# Design review: a minibinder against a bacterial pRiA4b Orf3-like protein

The target is the bacterial plasmid pRiA4b Orf3-like domain-containing protein.

Target sequence: MAKKLRRVYQLKIGLKGSKPPIWRRFLTVDTIRLDELHMLLQVVMGWTDSHLHQFTCRGTAYGVPDPEYDLMDMEVLDETKFRLNQLLKNEKESIGYEYDFGDGWIHKITLEKILPFDTEQTIPVCVKAKGACPPEDVGGTWGYYDFLEALEDKNHPEHESYQEWIGGDFDPLAYDIEKVNEALFEFRRVFNN

Starting binder sequence: MKYTLKSAFKFLEENGFTKEKLAEILEDSGEALIKLFLTVDPEEEKKLYEKIKKHKLVKGLSHFDFIKFIKAMRVIGYFFWLPKERKKEREKR

Here is the predicted structure of the unmutated complex.
Amino acid sequence: MAKKLRRVYQLKIGLKGSKPPIWRRFLTVDTIRLDELHMLLQVVMGWTDSHLHQFTCRGTAYGVPDPEYDLMDMEVLDETKFRLNQLLKNEKESIGYEYDFGDGWIHKITLEKILPFDTEQTIPVCVKAKGACPPEDVGGTWGYYDFLEALEDKNHPEHESYQEWIGGDFDPLAYDIEKVNEALFEFRRVFNN
Amino acid sequence: MKYTLKSAFKFLEENGFTKEKLAEILEDSGEALIKLFLTVDPEEEKKLYEKIKKHKLVKGLSHFDFIKFIKAMRVIGYFFWLPKERKKEREKR
């Protein structure tokens, strides 16, 4: 029986329109299903899986099937039936990932490197990151930068409202990579039983 | 809770956006809304948000209700026209 050779993908996910940039670099197995990848991206980015999502690759959409898509003449393929290496095959290729259709958080996921599989390496793992994840429901990139301005300026009309909403201070540069990697380890146990 | 198509329409109804009011907003600002939902350029976003916020049927909303209004409109657009508009933009290139 010939073994299928698994590879490790080094991926970079970045939020489009973020300034300063918000992005993560992480490793995962190339055969990860898109539904599993969705959950991985939520952890790596710092989202809470509170909203709808969709992947796009070369004009084709992949997501969770919904009867309303048929009524709207939308073609959305079932993401549970596709693996990442069916969409990304060569270094520098990318796919889109939209999370929260109301806030419109558009991510670009780029395949940076294809690496040999190493049984001693913890996979998945986040290896580098920049910028805090924006708060859920802040109103997309526009709302986020308004939120940051408001928090920084005690005279801003929404200063107290945003402080109360976020529950205190917010550090736009914060990312606890150790805590994220602890969560990724638990994610690996669930998927790789 | 998730922003779904149903919850987007519920928000609009609960805040007094009748079909007539929405039609007027879309007639006046529909092109601006579509452009807003297609761009990720922060300077263009800012201009489009400010333009939509000035509309007579929208300008009375609180800051957070305006954000929720835009989110509701984007969800509705996602299901009714955004994928088609994104496809058109790809095919022109």

All structures and binding effects described here are computed predictions that experiments would have to confirm.

## 1. Position 71

Editing the starting binder from K to Y at position 71 has a negative predicted effect. Binder K71, in helix 4, forms salt bridges with the target's D100, D103 and D137. Tyrosine hydrogen-bonds to target H51 and D100 but carries no charge, which probably suits this acidic cluster less well. The start remains the incumbent.

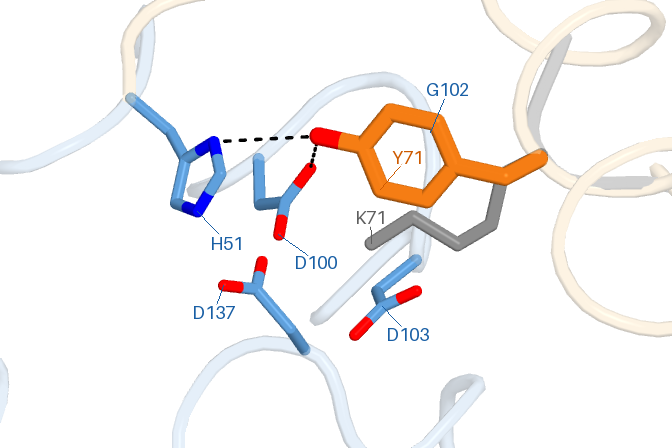
K to Y at position 71, old side chain gray and new orange, with target H51, D100, D103 and D137 in blue. These views use one predicted model apiece and draw its polar contacts as dashes; a bond that most other predictions lack is treated as absent in the text.

## 2. Position 45

For E to Q at position 45, the predicted effect is strongly positive. This helix 3 residue keeps its hydrogen bond to target T141, adds one to the backbone of target W142, and rests against that tryptophan. Unlike glutamate, glutamine can donate hydrogen bonds, a likely source of the gain. Binder P42 and K46 also pick up contacts with target Y145 and W142, respectively. This candidate becomes the incumbent, carrying Q45 forward.

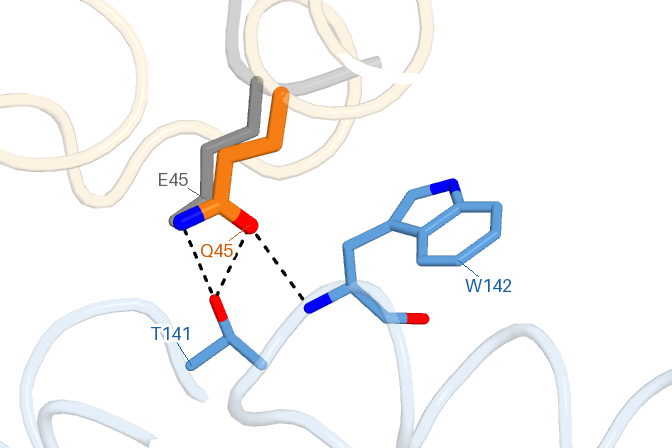
E to Q at position 45, beside target T141 and W142.

## 3. Positions 42, 71 and 79

This candidate combines P to I at position 42, K to R at position 71 and F to W at position 79, with a neutral predicted effect. Binder R71 bridges to target D100, D103 and D137, preserving the charge pairing. The isoleucine adds contact with target W142 and the tryptophan with target E68, without net benefit. The incumbent stays.

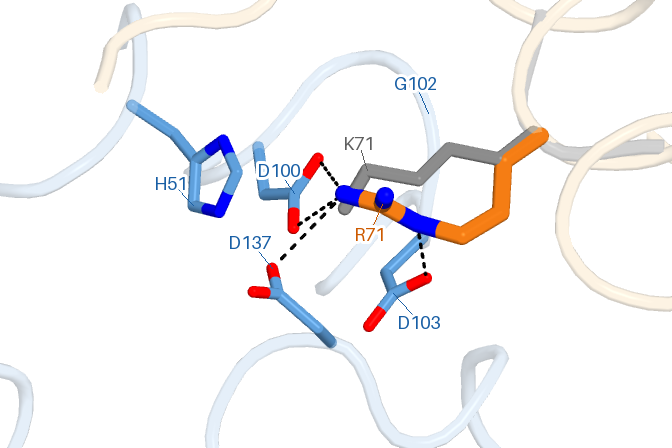
K to R at position 71, among target D100, D103 and D137.

## 4. Positions 49, 63 and 80

Together, Y to I at position 49, H to K at position 63 and F to I at position 80 leave predicted binding about level, so none is kept. Binder I49 still touches target W142, while I80 lets go of target M72. In helix 4, binder K63 trades hydrogen bonds to target D146 and Y162 for a salt bridge to D146. Gains and losses may cancel.

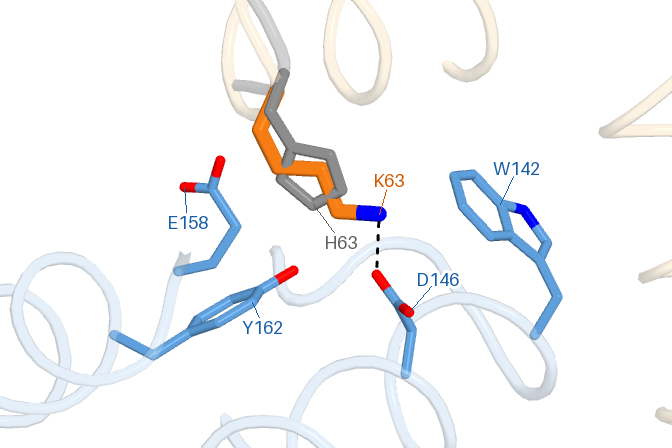
H to K at position 63, near target D146, E158 and Y162.

## 5. Position 45

The predicted effect of Q to F at position 45 is negative. Phenylalanine still lies against target W142, but its ring cannot make glutamine's hydrogen bonds to target T141 and the W142 backbone. The site appears to reward polar bonding over bulk, and Q45 stays.

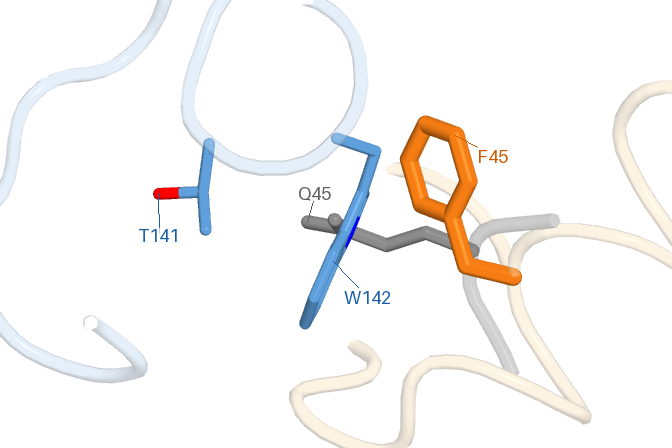
Q to F at position 45, with target T141 and W142.

## 6. Positions 45, 71 and 78

With Q to T at position 45, K to E at position 71 and Y to I at position 78, the predicted effect is strongly negative. The short threonine only grazes target T141 and W142. Binder E71 loses the salt bridges and puts like charge beside target D103, while binder I78 gives up the hydrogen bond to target Q54. Each loss could contribute, and the incumbent stands.

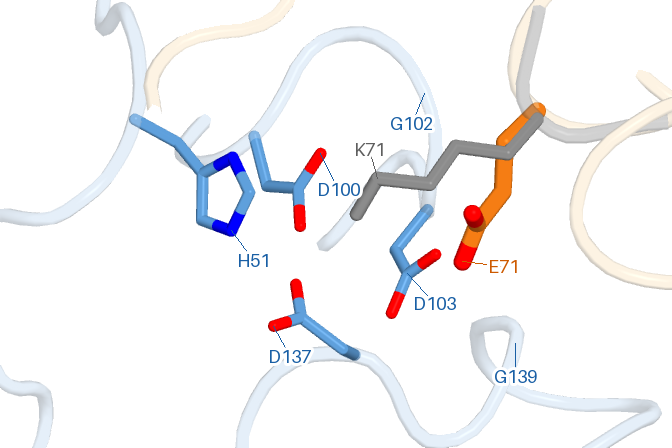
K to E at position 71, near target D100, D103 and D137.

## 7. Positions 1, 74 and 79

The edits are M to L at position 1, R to E at position 74 and F to G at position 79. Their predicted effect is strongly negative, and all are dropped. Binder R74, in helix 4, bridges to target E98 and hydrogen-bonds to the target's F101 backbone; glutamate does neither. Glycine removes the ring that covers target Y69, M72 and M74. Position 1 hardly reaches the target either way, making the other two edits likelier causes.

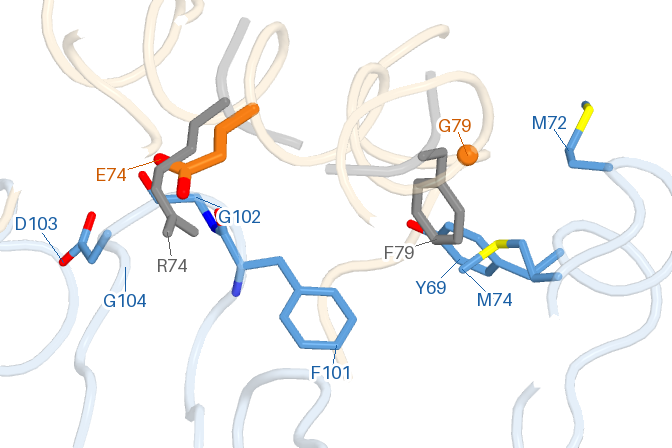
R to E at position 74 and F to G at position 79, with target Y69, M72, M74 and F101.

## 8. Position 83

Changing P to V at position 83 gives a negative predicted effect. The helix 4 proline only brushes target M74, whereas valine settles against target M72. However, binder R86 loses its salt bridge to target E98, perhaps because replacing proline alters the local helix shape. The incumbent keeps P83.

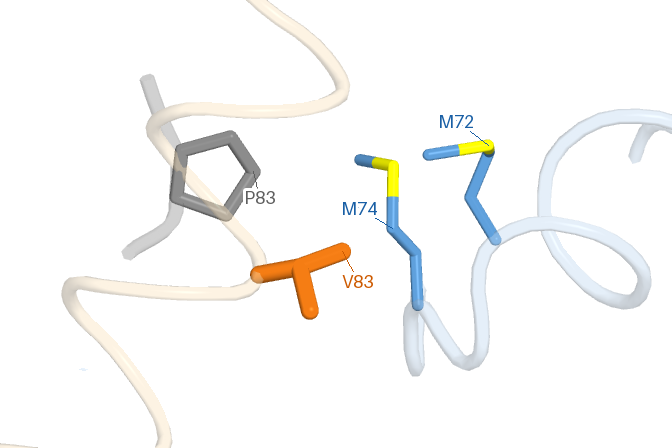
P to V at position 83, beside target M72 and M74.

## 9. Positions 40, 64 and 71

Combining V to L at position 40, F to M at position 64 and K to Y at position 71 has a strongly negative predicted effect. In the incumbent, which is retained, V40 touches target K16 and G17, F64 meets target S161 and Y162, and K71 engages the acidic cluster. The candidate cannot be placed reliably on the target, so no new contacts explain the result. The tyrosine edit, unfavorable alone in candidate 1, plausibly contributes.

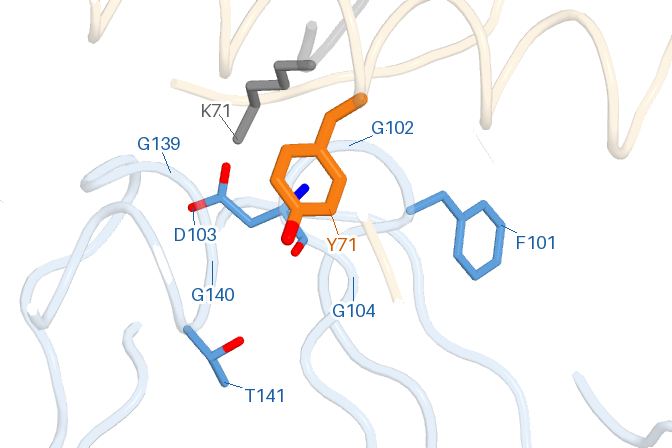
K to Y at position 71, overlaid on the incumbent's pose near target G102, D103 and G139.

## 10. Position 79

For F to D at position 79, the predicted effect is neutral. Aspartate keeps contact with target Y69 but loses M72 and M74. Meanwhile, binder K2 gains a salt bridge to target D49, and binder Y3 a backbone hydrogen bond to target S50. Either these compensate or the ring contributes little. The incumbent retains F79.

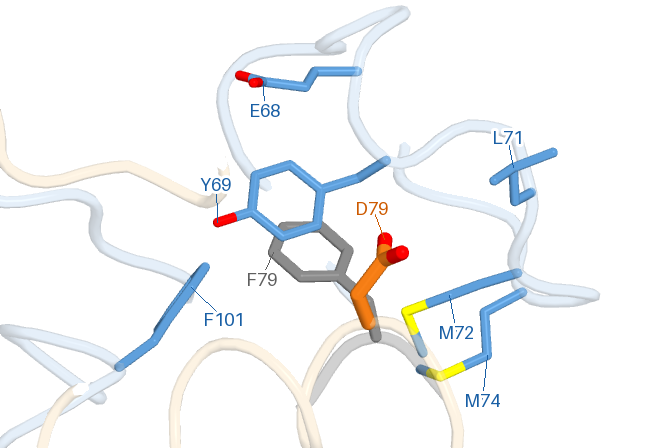
F to D at position 79, with target Y69, M72 and M74.

## 11. Positions 32, 46 and 64

Predicted binding is essentially unchanged by A to L at position 32, K to R at position 46 and F to K at position 64. Position 32, in helix 2, stays off the interface. Binder R46 exchanges contact with target W142 for a salt bridge to target E149, possibly offsetting K64's withdrawal from target S161 and Y162. Nothing is carried forward.

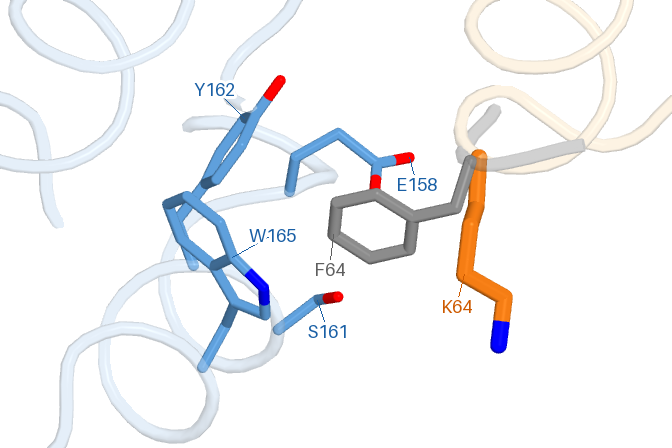
F to K at position 64, shown with target S161, Y162 and W165.

## 12. Positions 46, 67 and 74

This candidate carries K to V at position 46, I to F at position 67 and R to W at position 74, and its predicted effect is strongly negative. Binder V46 and F67 both touch target W142. Binder W74 lies against target L52 and F101, without arginine's salt bridge or hydrogen bond. The whole binder shifts, suggesting that the new rings fit the old arrangement poorly. The incumbent holds.

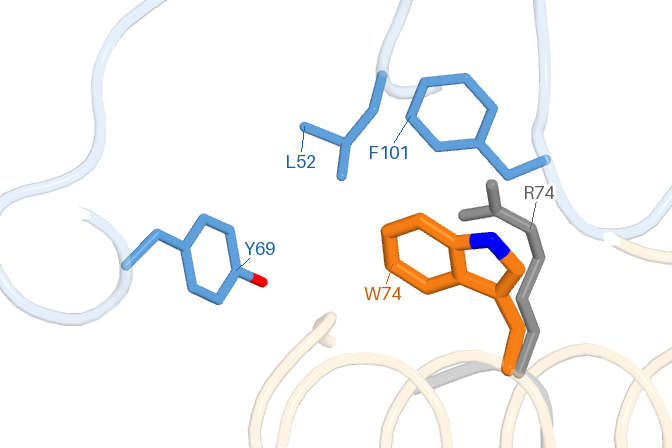
R to W at position 74, with target L52, Y69 and F101 and the old binder overlaid on the new pose.

## 13. Position 49

The edit Y to R at position 49 is neutral in the prediction and is not adopted. Either side chain reaches from helix 3 to target W142, as isoleucine does in candidate 4. This contact apparently needs no aromatic ring.

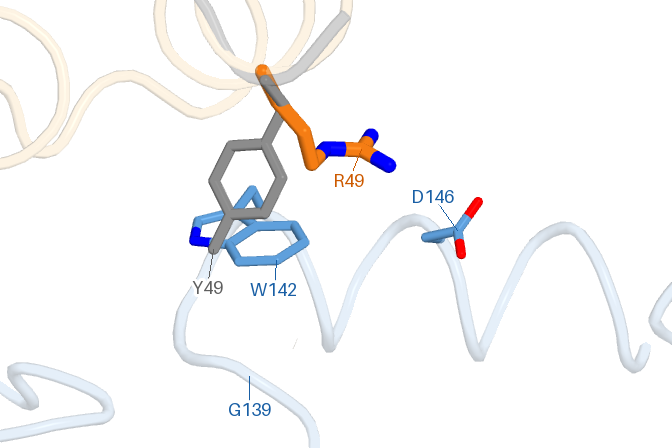
Y to R at position 49, near target W142 and D146.

## 14. Positions 2, 71 and 74

For K to H at position 2, K to R at position 71 and R to Y at position 74, the predicted effect is strongly negative. Binder H2 stays against target H51, and binder R71 bridges the acidic cluster. Binder Y74 reduces the salt bridge with target E98 to a hydrogen bond and loses the bond to the target's F101 backbone. Since candidate 3 tolerates R71, position 74 is the leading suspect, though it is not isolated. The incumbent remains.

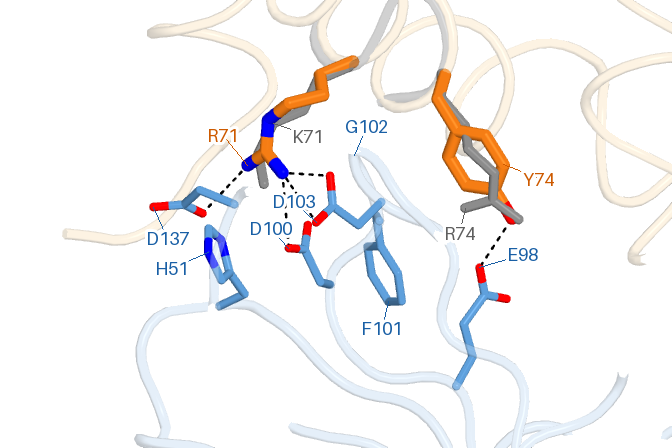
R to Y at position 74 and K to R at position 71, with target E98, D100, F101, D103 and D137.

## 15. Positions 42, 63 and 71

Editing P to Q at position 42, H to R at position 63 and K to N at position 71 produces a strongly negative predicted effect. Binder Q42 hydrogen-bonds to the target's G17 backbone, and binder R63 bridges to target D146. Asparagine, however, offers the acidic cluster just a hydrogen bond to target D103, and binder Q45 loses its bond to the target's W142 backbone. These losses probably outweigh the gains, and the candidate is set aside.

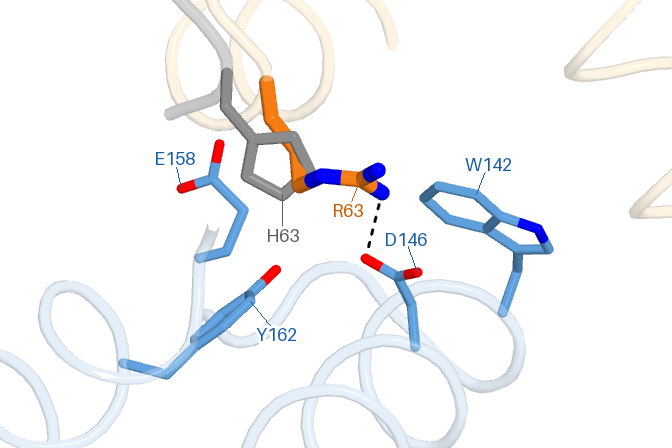
H to R at position 63, among target D146, E158 and Y162.

## 16. Positions 1, 11 and 26

With M to K at position 1, F to W at position 11 and L to V at position 26, the predicted effect is positive. Their own contacts do not explain it: binder K1 only skims target S50, while W11 and V26, in helices 1 and 2, make no lasting target contact. The benefit may be indirect, since binder K2 gains a salt bridge to target D49 and binder Y3 a backbone hydrogen bond to target S50. Both also appear in candidates 7 and 10 without improvement, however. All three edits pass into the new incumbent.

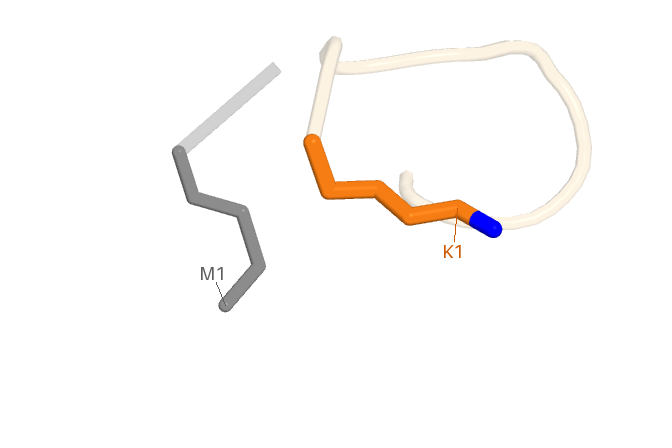
M to K at position 1, with the old binder overlaid on the new pose.

## 17. Positions 40, 74 and 75

The combination of V to T at position 40, R to F at position 74 and V to F at position 75 has a strongly negative predicted effect. Binder V40, in a loop, contacts target K16, G17, I106 and T141; threonine merely grazes K16. Binder F74 loses the polar bonds to target E98 and F101. Broader contact between binder F75 and target L52, F101 and G102 apparently cannot compensate, and the incumbent stays.

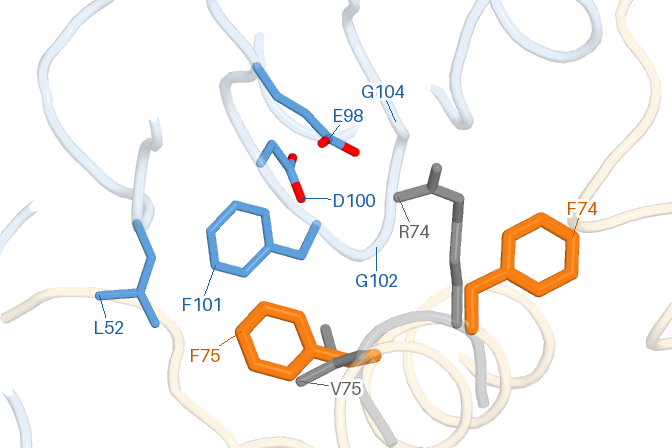
R to F at position 74 and V to F at position 75, with target L52, E98, F101 and G102.

## What the predictions favor

Candidate 16 is the overall best, with a confidently modelled interface and far better predicted binding than the start. It carries K1, W11, V26 and Q45.

Final binder sequence: KKYTLKSAFKWLEENGFTKEKLAEIVEDSGEALIKLFLTVDPEEQKKLYEKIKKHKLVKGLSHFDFIKFIKAMRVIGYFFWLPKERKKEREKR

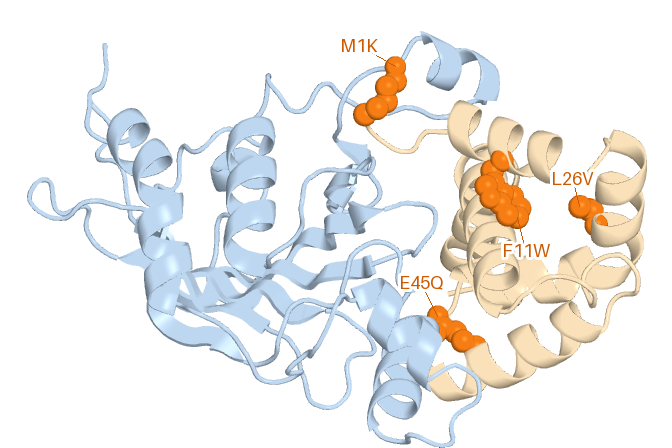
The final complex, target pale blue and binder pale orange, with side chains that differ from the start as orange spheres.

The predictions favor glutamine at binder position 45, hydrogen-bonded to target T141 and W142, and a positive side chain at 71, lysine or arginine, facing target D100, D103 and D137. They also favor arginine at binder position 74, linking target E98 and the F101 backbone. Every replacement there fares far worse, although always alongside other edits.

Binder P83 is preferred to valine. Binder V40 and Y78 look worth keeping, on the weaker evidence of combined edits. Positions 49 and 79 tolerate quite different side chains, and 63, 64 and 80 show some latitude in combinations.

The predictions argue against removing or reversing the charge at binder positions 71 and 74, and against trading the polar bonds at 45, 71 or 74 for aromatic bulk.